# An antibody at the surface of leucyl/phenylalanyl-tRNA–protein transferase

Our starting design was an antibody Fv, a pair of heavy-chain and light-chain variable domains, set against the leucyl/phenylalanyl-tRNA–protein transferase (aat) of Deinococcus radiodurans.

The target: MLAHMPAARTFLQHPDPLTREIAEGYAGGSFLMDNGDGLRWYGVPGRALVPLTEDAGLHVARRMRRELKHFRPSVDLAFDEVIAGCRGHLPGSPERDGEWISDELVEIYQHLHTTGLAHSFEVWQGDELAGGVLGLALGGAFIAESKFHRLTNGSKAALIHLAEHLDRQGFALLDAQIQNPHLATLGVYEVTDKEYRRLLRRALALDVEL

The starting design: VH: QVQLQESGPGLVKPSQTLSLTCSFSGFSLSTEGVGVGWIRQPSGKGLEWLAYIWSDDEKSYNPSLKSRLTISKDTSKNQVSLKITSVTAADTAVYFCARDLEDYQRGWPDFDYWGQGTLVTVSS VL: DIQMTQSTSSLSASVGDRVTITCRASQGISNWLSWYQQKPGKAVKLLIYIASKLQSGVPSRFSGSGSGTDYTLTISSLQQEDFATYFCQQYYKFPYTFGQGTKLEIK

The predicted pose of the binder on its target:
């Protein structure tokens, strides 16, 4: 009668050294990028957090709420395609320049997917992948690495549906990492690095599934 | 090729409304995650952002100027407009528009393509 | 707000020189910094982003470096077309702020 559920400790103590190293870095409030000179750990003084519900401050415009009904969410159905979309490599996707998701980082994400740390969240219109989010699920924290769209509103729909899904699953934290002025219009807000680490530690103690 | 070009009146009298237009090509505001921002540079001073507008019609204004700023877009004409009310000599600057990509890459700069700028002088 | 300071407003140099332009932030910005090139009558050009990454189409004689609060743009061998104004922008914490610029002039 015992449910086997991954918790942040499962990854922080994982037998695979790479999974353990990556989990430790993210649990400490850092994230990875490769800007052409190798993988490096980055941080920001104000971490950008997405409210999980409208009551918590998530802003969903009336027109966007109507559009959300046309997007069906899923988890881990198209992991490789979501990575390709985030790199601008899917047919029909906008071209991207200056990619930070190097070939090495793709291999790392694929490996982390096999160990259960990295995930994709998808939204669909019909049979078409409309957009998605690539991220890490670490306890009750989802750390969004990148998002993309193939169809109009697919990226925004993916983020909003993800927030709602995380709320239903009992997550405490949706981390967009870096604030920008467009995210702010959706109700995304910054916390100090000190407060982020406090919130993250509490989220990491939760035993929830994406 | 991505290109942006500003146009404006050149000279505006104090207390009037300054109207600026950004015309662009090589991208569209119908594309998700695409936006256009306005930046100005007063003579002998640093650059200052003014406003953004994105394809989803969300807008962001510099708080110090928000009560005087209005940004709008005409997606079919590939144009973005900025109005600044009640201008003074402090609004004399070179005005730039630039493209903002929200959904492109983590670490991508605030603006990747800019126009050449247009000088606006507020003088009686 | 994070203040960006370019301590040198004007710099004279000759073709072939190695030139460095500096930008200092009032607090650490973790490499969230871009460099732009501005010439009169021309569109502003992005050169460097995330402190050190060269934008597509920018000549390899341009490079960026730095960490924490101190950042530099380097031109390894100055060419005639490089005489321009260079400015930095931090995009670490909104509002994003700019240096005042460094004008690179012919000696």
């Amino acid at each position: 009668m015992l449910a086997h559920m991954p918790a942040a400790r499962t990854f922080l103590q994982h037998p695979d050294p790479l999974t353990r190293e990556i989990a430790e870095g993210y649990a400490g409030g850092s994230f990875l990028m490769d800007n052409g000179d190798g993988l490096r750990w980055y941080g920001v003084p104000g971490r950008a957090l997405v409210p999980l519900t409208e009551d918590a401050g998530l802003h969903v415009a009336r027109r966007m709420r109507r559009e959300l009904k046309h997007f069906r969410p899923s988890v881990d159905l198209a992991f490789d395609e979501v990575i390709a979309g985030c790199r601008g490599h899917l047919p029909g996707s906008p071209e991207r320049d200056g990619e930070w998701i190097s070939d090495e980082l793709v291999e790392i994400y694929q490996h982390l997917h096999t160990t259960g740390l990295a995930h994709s969240f998808e939204v669909w219109q019909g049979d078409e992948l409309a957009g998605g989010v690539l991220g890490l699920a670490l306890g009750g924290a989802f750390i969004a690495e990148s998002k993309f769209h193939r169809l109009t509103n697919g990226s925004k729909a993916a983020l909003i549906h993800l927030a709602e899904h995380l709320d239903r699953q009992g997550f405490a934290l949706l981390d967009a990492q870096i604030q920008n002025p467009h995210l702010a219009t959706l109700g995304v807000y910054e916390v100090t690095d000190k407060e982020y680490r406090r919130l993250l530690r509490r989220a990491l103690a939760l035993d929830v599934e994406l | 090729q991505v290109q942006l070009q500003e146009s404006g009146p050149g000279l505006v009298k104090p207390s009037q409304t300054l109207s600026l237009t950004c015309s662009f090509s090589g991208f569209s505001l119908s594309t998700e995650g695409v936006g256009v921002g306005w930046i100005r540079q007063p003579s002998g001073k640093g650059l200052e952002w003014l406003a953004y507008i994105w394809s989803d019609d969300e807008k962001s204004y510099n708080p110090s100027l928000k009560s005087r700023l209005t940004i709008s877009k005409d997606t079919s004409k590939n144009q973005v407009s900025l109005k600044i009310t009640s201008v003074t000599a402090a609004d004399t600057a070179v005005y730039f528009c630039a493209r903002d990509l929200e959904d492109y890459q983590r670490g991508w700069p605030d603006f990747d393509y800019w126009g050449q700028g247009t000088l606006v002088t507020v003088s009686s | 707000d994070i203040q960006m300071t370019q301590s040198t407003s004007s710099l004279s140099a000759s073709v072939g020189d190695r030139v460095t332009i500096t930008c200092r932030a009032s607090q650490g910005i973790s490499n969230w910094l871009s460099w732009y090139q501005q010439k009169p009558g021309k569109a502003v050009k992005l050169l460097i982003y995330i402190a050190s990454k060269l934008q597509s189409g920018v000549p390899s004689r341009f490079s960026g470096s730095g960490s924490g609060t101190d950042y530099t743009l380097t031109i390894s061998s100055l060419q005639q077309e490089d005489f321009a104004t260079y400015f930095c922008q931090q995009y670490y914490k909104f509002p994003y702020t700019f240096g005042q610029g460094t004008k690179l002039e012919i000696k």

The structures and outcomes we will discuss were all computed, with predicted complexes judged at their interface, and none was measured. Numbering runs sequentially along each chain rather than by an antibody scheme.

The heavy chain brought acidic side chains up to target K147 and K156, while heavy-chain R106 lay among hydrophobic target residues and paired with target E145. Aromatic rings from both chains gathered around target P181, and the light chain also rested on target M33, N35, V44 and P45. Each round made an edit to the best design so far, which we will call the template.

## CDR-L2 and CDR-H3

We began with light-chain K53H in CDR-L2, where the lysine only grazed target N35 and E99. The variant ranked far worse and was set aside. It could not be placed reliably on the target, and the lysine's faint contacts did not explain so large a drop.

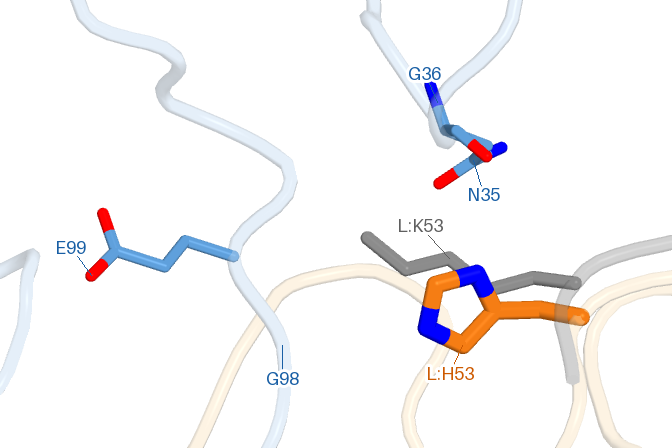
Light-chain K53H is shown near target N35 and E99, with the old side chain in gray, the new one in orange and target residues in blue. The close-ups each come from a single predicted structure, whose polar contacts are dashed; the text goes by what most predictions agree on, which may be fewer bonds.

Next came heavy-chain D103W in CDR-H3. The aspartate formed a salt bridge with target K147, and its backbone hydrogen-bonded to target R96. The ranking hardly moved, so the template stayed. Tryptophan gave up those polar contacts and lay against target K147, K156 and H182, perhaps gaining about as much in packing as it lost.

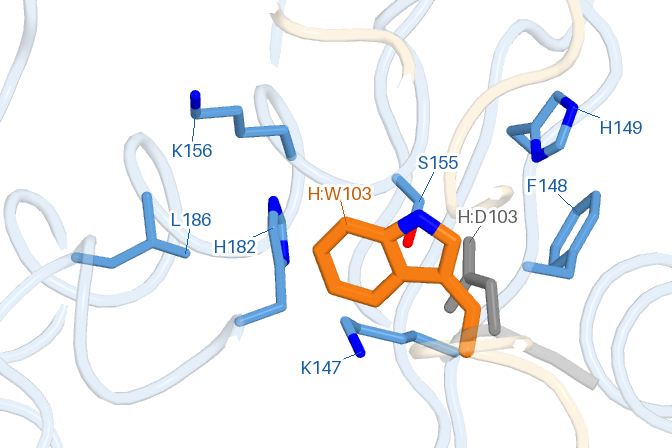
Heavy-chain D103W is shown with target K147, K156 and H182.

Heavy-chain D103E then replaced that same aspartate, with its links to target K147 and R96. This design ranked far better and became the template. Glutamate kept both interactions, packed against K147 and added a hydrogen bond to target S155. Its extra methylene probably let the same negative charge reach further partners.

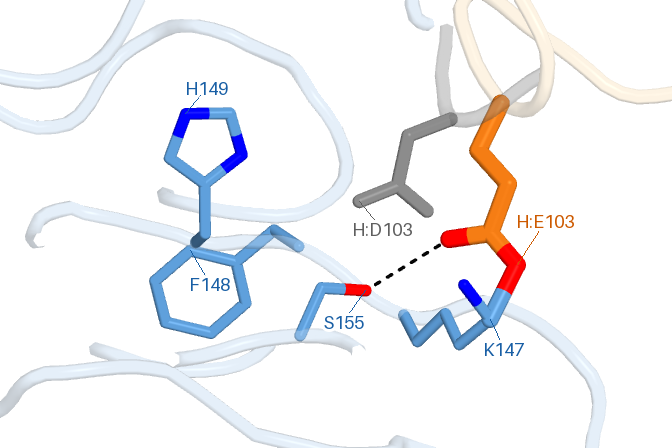
Heavy-chain D103E is shown with target K147, F148, H149 and S155.

## Around target A176 to L183

In CDR-L3, light-chain Y96L replaced a tyrosine that hydrogen-bonded to the backbone of target Q179 and leaned on target P181. It ranked far worse than the template. No dependable model of the complex emerged, so we can only infer that the hydroxyl, the ring or both had helped seat the antibody.

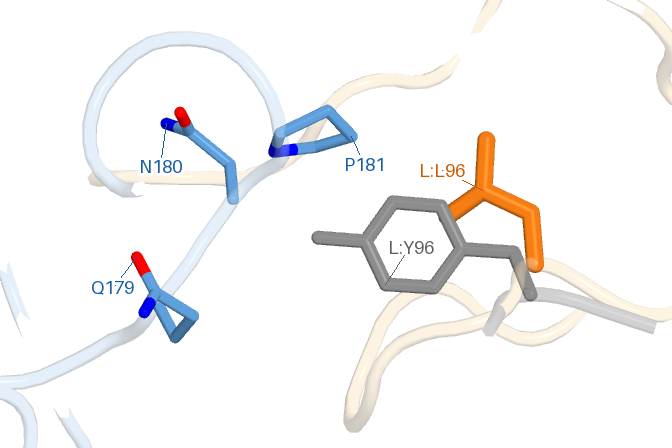
Light-chain Y96L is shown beside target Q179, N180 and P181.

The following round made heavy-chain Q105W, at a glutamine that in this template rested on target D97. The result ranked better and was carried forward. Tryptophan settled among target A144, K147, A176 and L183 and hydrogen-bonded to the backbone of A176. An indole offers a broad nonpolar face together with a hydrogen-bond donor, which likely suited this largely hydrophobic patch.

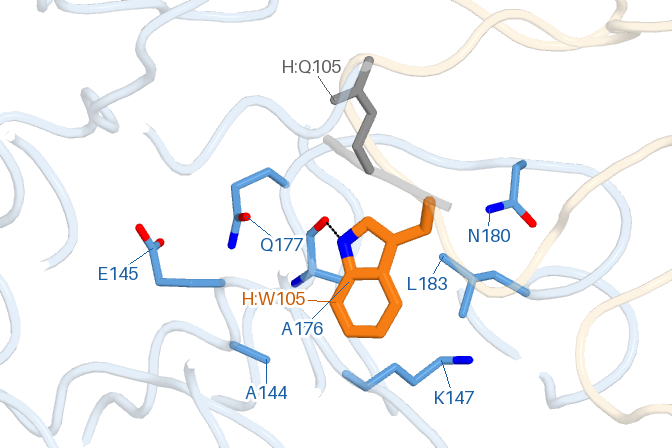
Heavy-chain Q105W is shown among target A144, K147, A176 and L183, with the old binder laid onto the new pose.

## The target loops at N35 and D97

Light-chain I50R changed a CDR-L2 isoleucine that touched target N35. It ranked about level with the template and was not kept. Arginine still met N35 and also reached target Y42, but light-chain S30 lost its hydrogen bond to the backbone of target G43. Gains and losses may have cancelled.

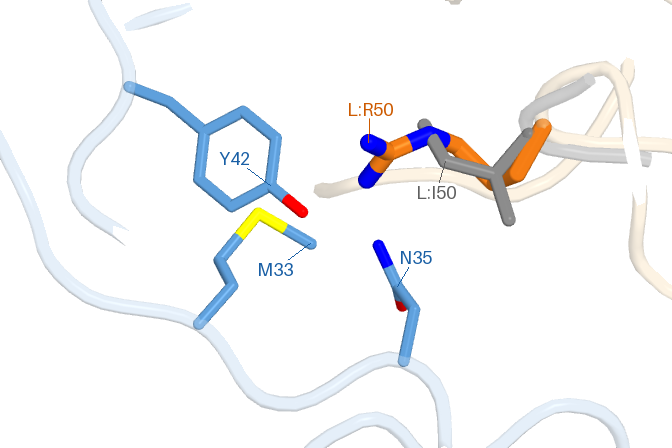
Light-chain I50R is shown with target M33, N35 and Y42.

Light-chain I50Y put a ring in place of the same isoleucine beside target N35. This one ranked worse, and the isoleucine stayed. Tyrosine packed against target N35 and Y42 and hydrogen-bonded to Y42, while light-chain S30, W32 and Y96 each lost a contact. The rigid ring may have won its own contacts by shifting the light chain.

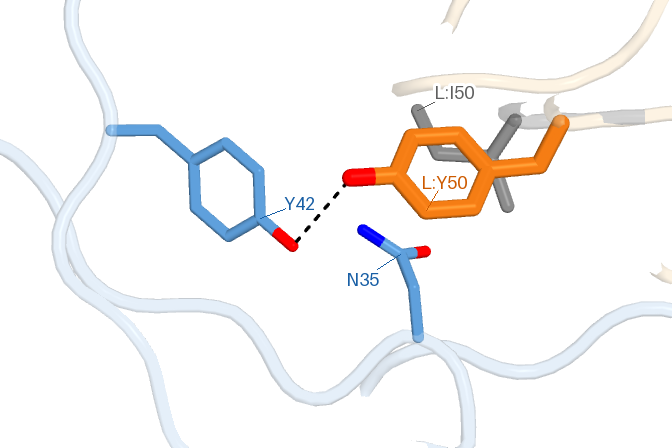
Light-chain I50Y is shown with target N35 and Y42.

Back in CDR-H3, heavy-chain W108H exchanged a tryptophan lying against target D97 and G98. The ranking was essentially unchanged, and we kept the template. Histidine merely brushed D97, which suggested that the larger ring's packing on this loop contributed little.

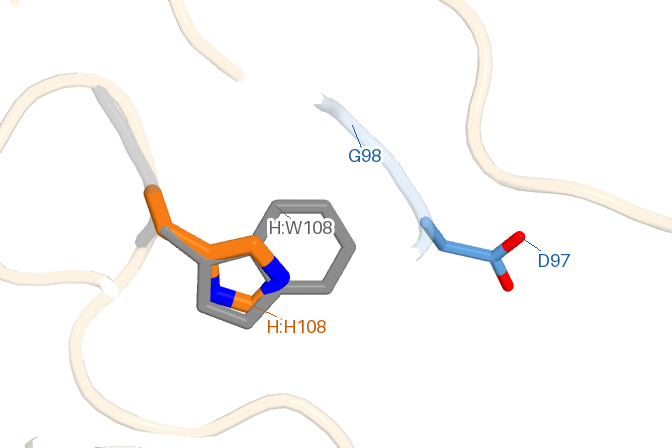
Heavy-chain W108H is shown beside target D97 and G98.

With light-chain I50Q we returned to the isoleucine against target N35. The variant ranked better and took over as template. Glutamine touched the same residue, and the light-chain S30 hydrogen bond was lost here too, so the contacts did not explain the gain. Possibly a neutral, flexible amide suited the polar asparagine without the bulk of arginine or tyrosine.

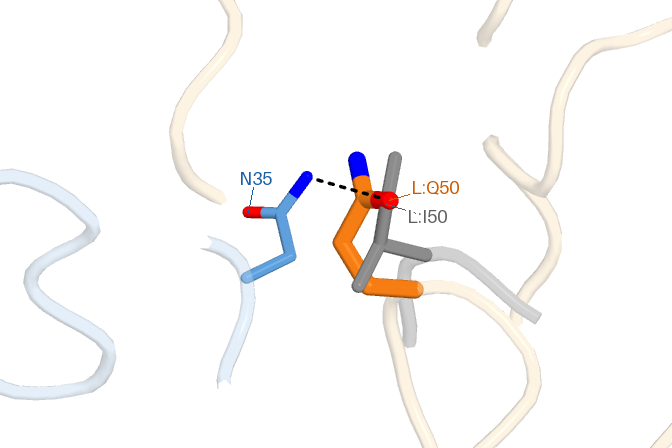
Light-chain I50Q is shown beside target N35.

## CDR-H2 and CDR-H1

Heavy-chain Y52L altered a CDR-H2 tyrosine that sat against target P181. It ranked far worse and was dropped. Leucine still touched P181, but heavy-chain D56 lost its packing on target K156, and heavy-chain E103 its packing on target H149 and S155. Aromatic faces stack well on proline, and a branched side chain may have held the heavy chain differently.

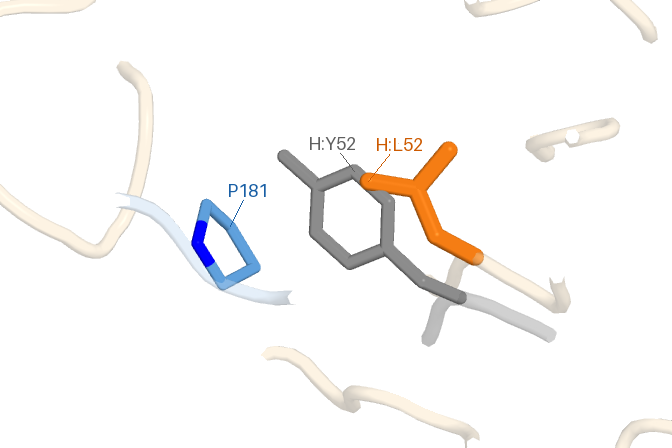
Heavy-chain Y52L is shown against target P181.

In CDR-H1, the edit was heavy-chain E32L. The glutamate lay against target H149, N153 and S155 and hydrogen-bonded to the target backbone from N153 through K156. Leucine ranked far worse, leaving the template in place, and the prediction gave it no trustworthy placement. A carboxylate can accept hydrogen bonds from exposed backbone amides at the start of a helix, so the edit probably removed an anchor.

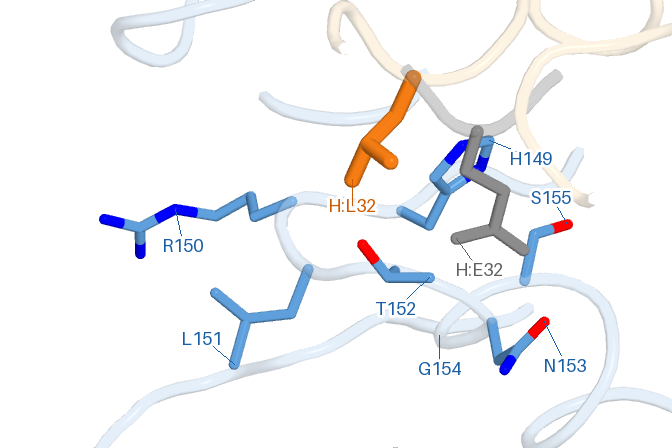
Heavy-chain E32L is shown with the target stretch from H149 to S155.

## CDR-H3 and CDR-L3

Heavy-chain Y104D replaced a tyrosine that packed against target R96 and hydrogen-bonded to the backbone of target E95. The design ranked worse and was not adopted. Aspartate made a salt bridge with R96 and a hydrogen bond to target W100, but heavy-chain E58 and E102 lost their salt bridges to target K156 and K147, respectively. An attractive local pairing seemed to come at the expense of others.

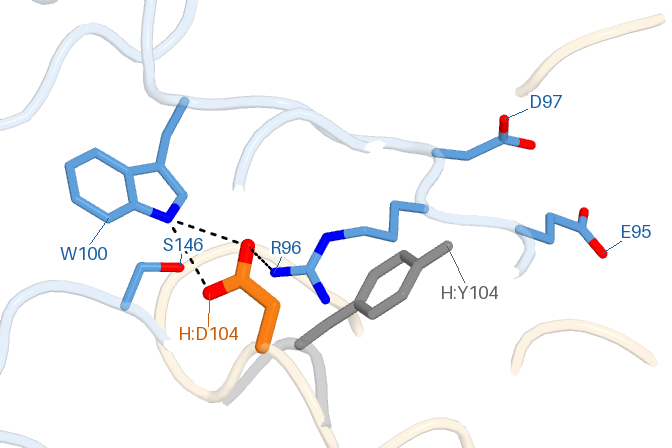
Heavy-chain Y104D is shown with target E95, R96 and W100.

Light-chain Y96L then came up on the current template, where the tyrosine bonded to the backbone of target Q179 and touched target N180 and P181. Once again it ranked far worse, and the tyrosine stayed. Leucine held no consistent contact with the target, supporting the idea that this position needed tyrosine's reach or its hydroxyl.

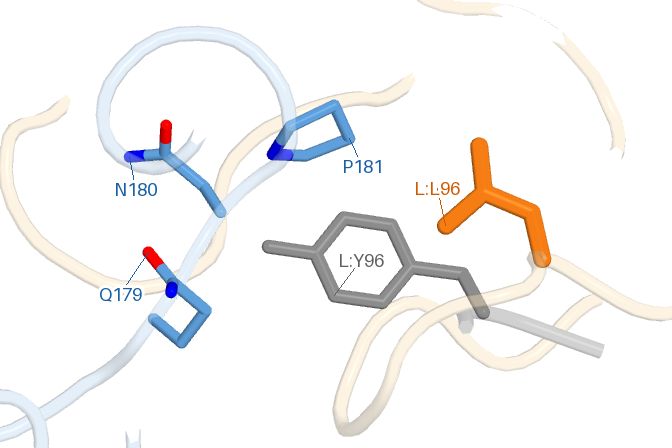
Light-chain Y96L is shown with target Q179, N180 and P181.

Heavy-chain E102N changed a glutamate that formed a salt bridge with target K147 and both touched and hydrogen-bonded to target H182. It ranked worse, so the template stood. Asparagine kept only the packing on H182, and neighbouring heavy-chain E103 lost its hold on target S155. The charge, the length or both probably mattered, though this edit could not separate them.

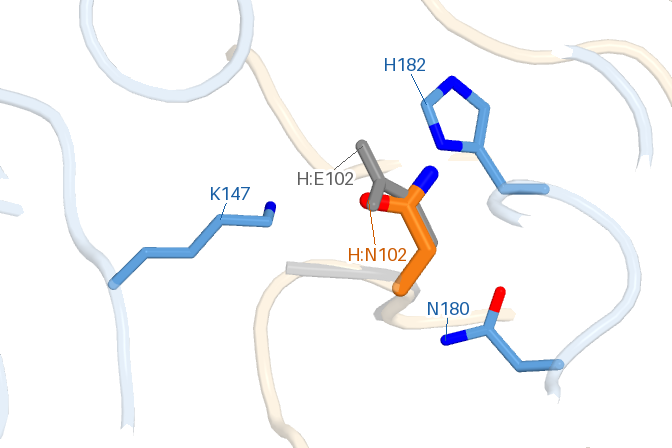
Heavy-chain E102N is shown with target K147, N180 and H182.

## The whole interface

The best design overall carried heavy-chain D103E, heavy-chain Q105W and light-chain I50Q, and it ranked far better than the start.

Its sequence: VH: QVQLQESGPGLVKPSQTLSLTCSFSGFSLSTEGVGVGWIRQPSGKGLEWLAYIWSDDEKSYNPSLKSRLTISKDTSKNQVSLKITSVTAADTAVYFCARDLEEYWRGWPDFDYWGQGTLVTVSS VL: DIQMTQSTSSLSASVGDRVTITCRASQGISNWLSWYQQKPGKAVKLLIYQASKLQSGVPSRFSGSGSGTDYTLTISSLQQEDFATYFCQQYYKFPYTFGQGTKLEIK

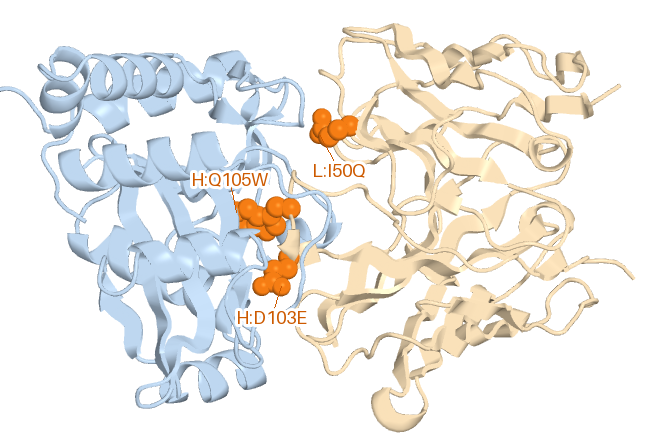
The whole final complex is shown with the target in pale blue, the binder in pale orange and the side chains that differ from the start as orange spheres.

So what did this target want from a binder? Along target K147 to K156, the predictions favored acidic side chains with enough reach: glutamate at heavy-chain 32 for the backbone at the helix start, at heavy-chain 102 for K147, and at heavy-chain 103 for H149 and S155. They favored tryptophan at heavy-chain 105, against target A144, A176 and L183, and tyrosines at heavy-chain 52 and light-chain 96, around target P181.

Near target N35, the preference was for glutamine at light-chain 50 and for lysine over histidine at light-chain 53. Heavy-chain 108 tolerated a smaller ring. Heavy-chain R106 and light-chain W32 made broad contacts but were never edited, so their importance remained untested.

The predictions argued against leucine in place of heavy-chain E32 or either tyrosine at target P181, and against asparagine at heavy-chain 102. They also disfavored aspartate at heavy-chain 104 and tyrosine at light-chain 50, where new local contacts came with losses elsewhere in the interface.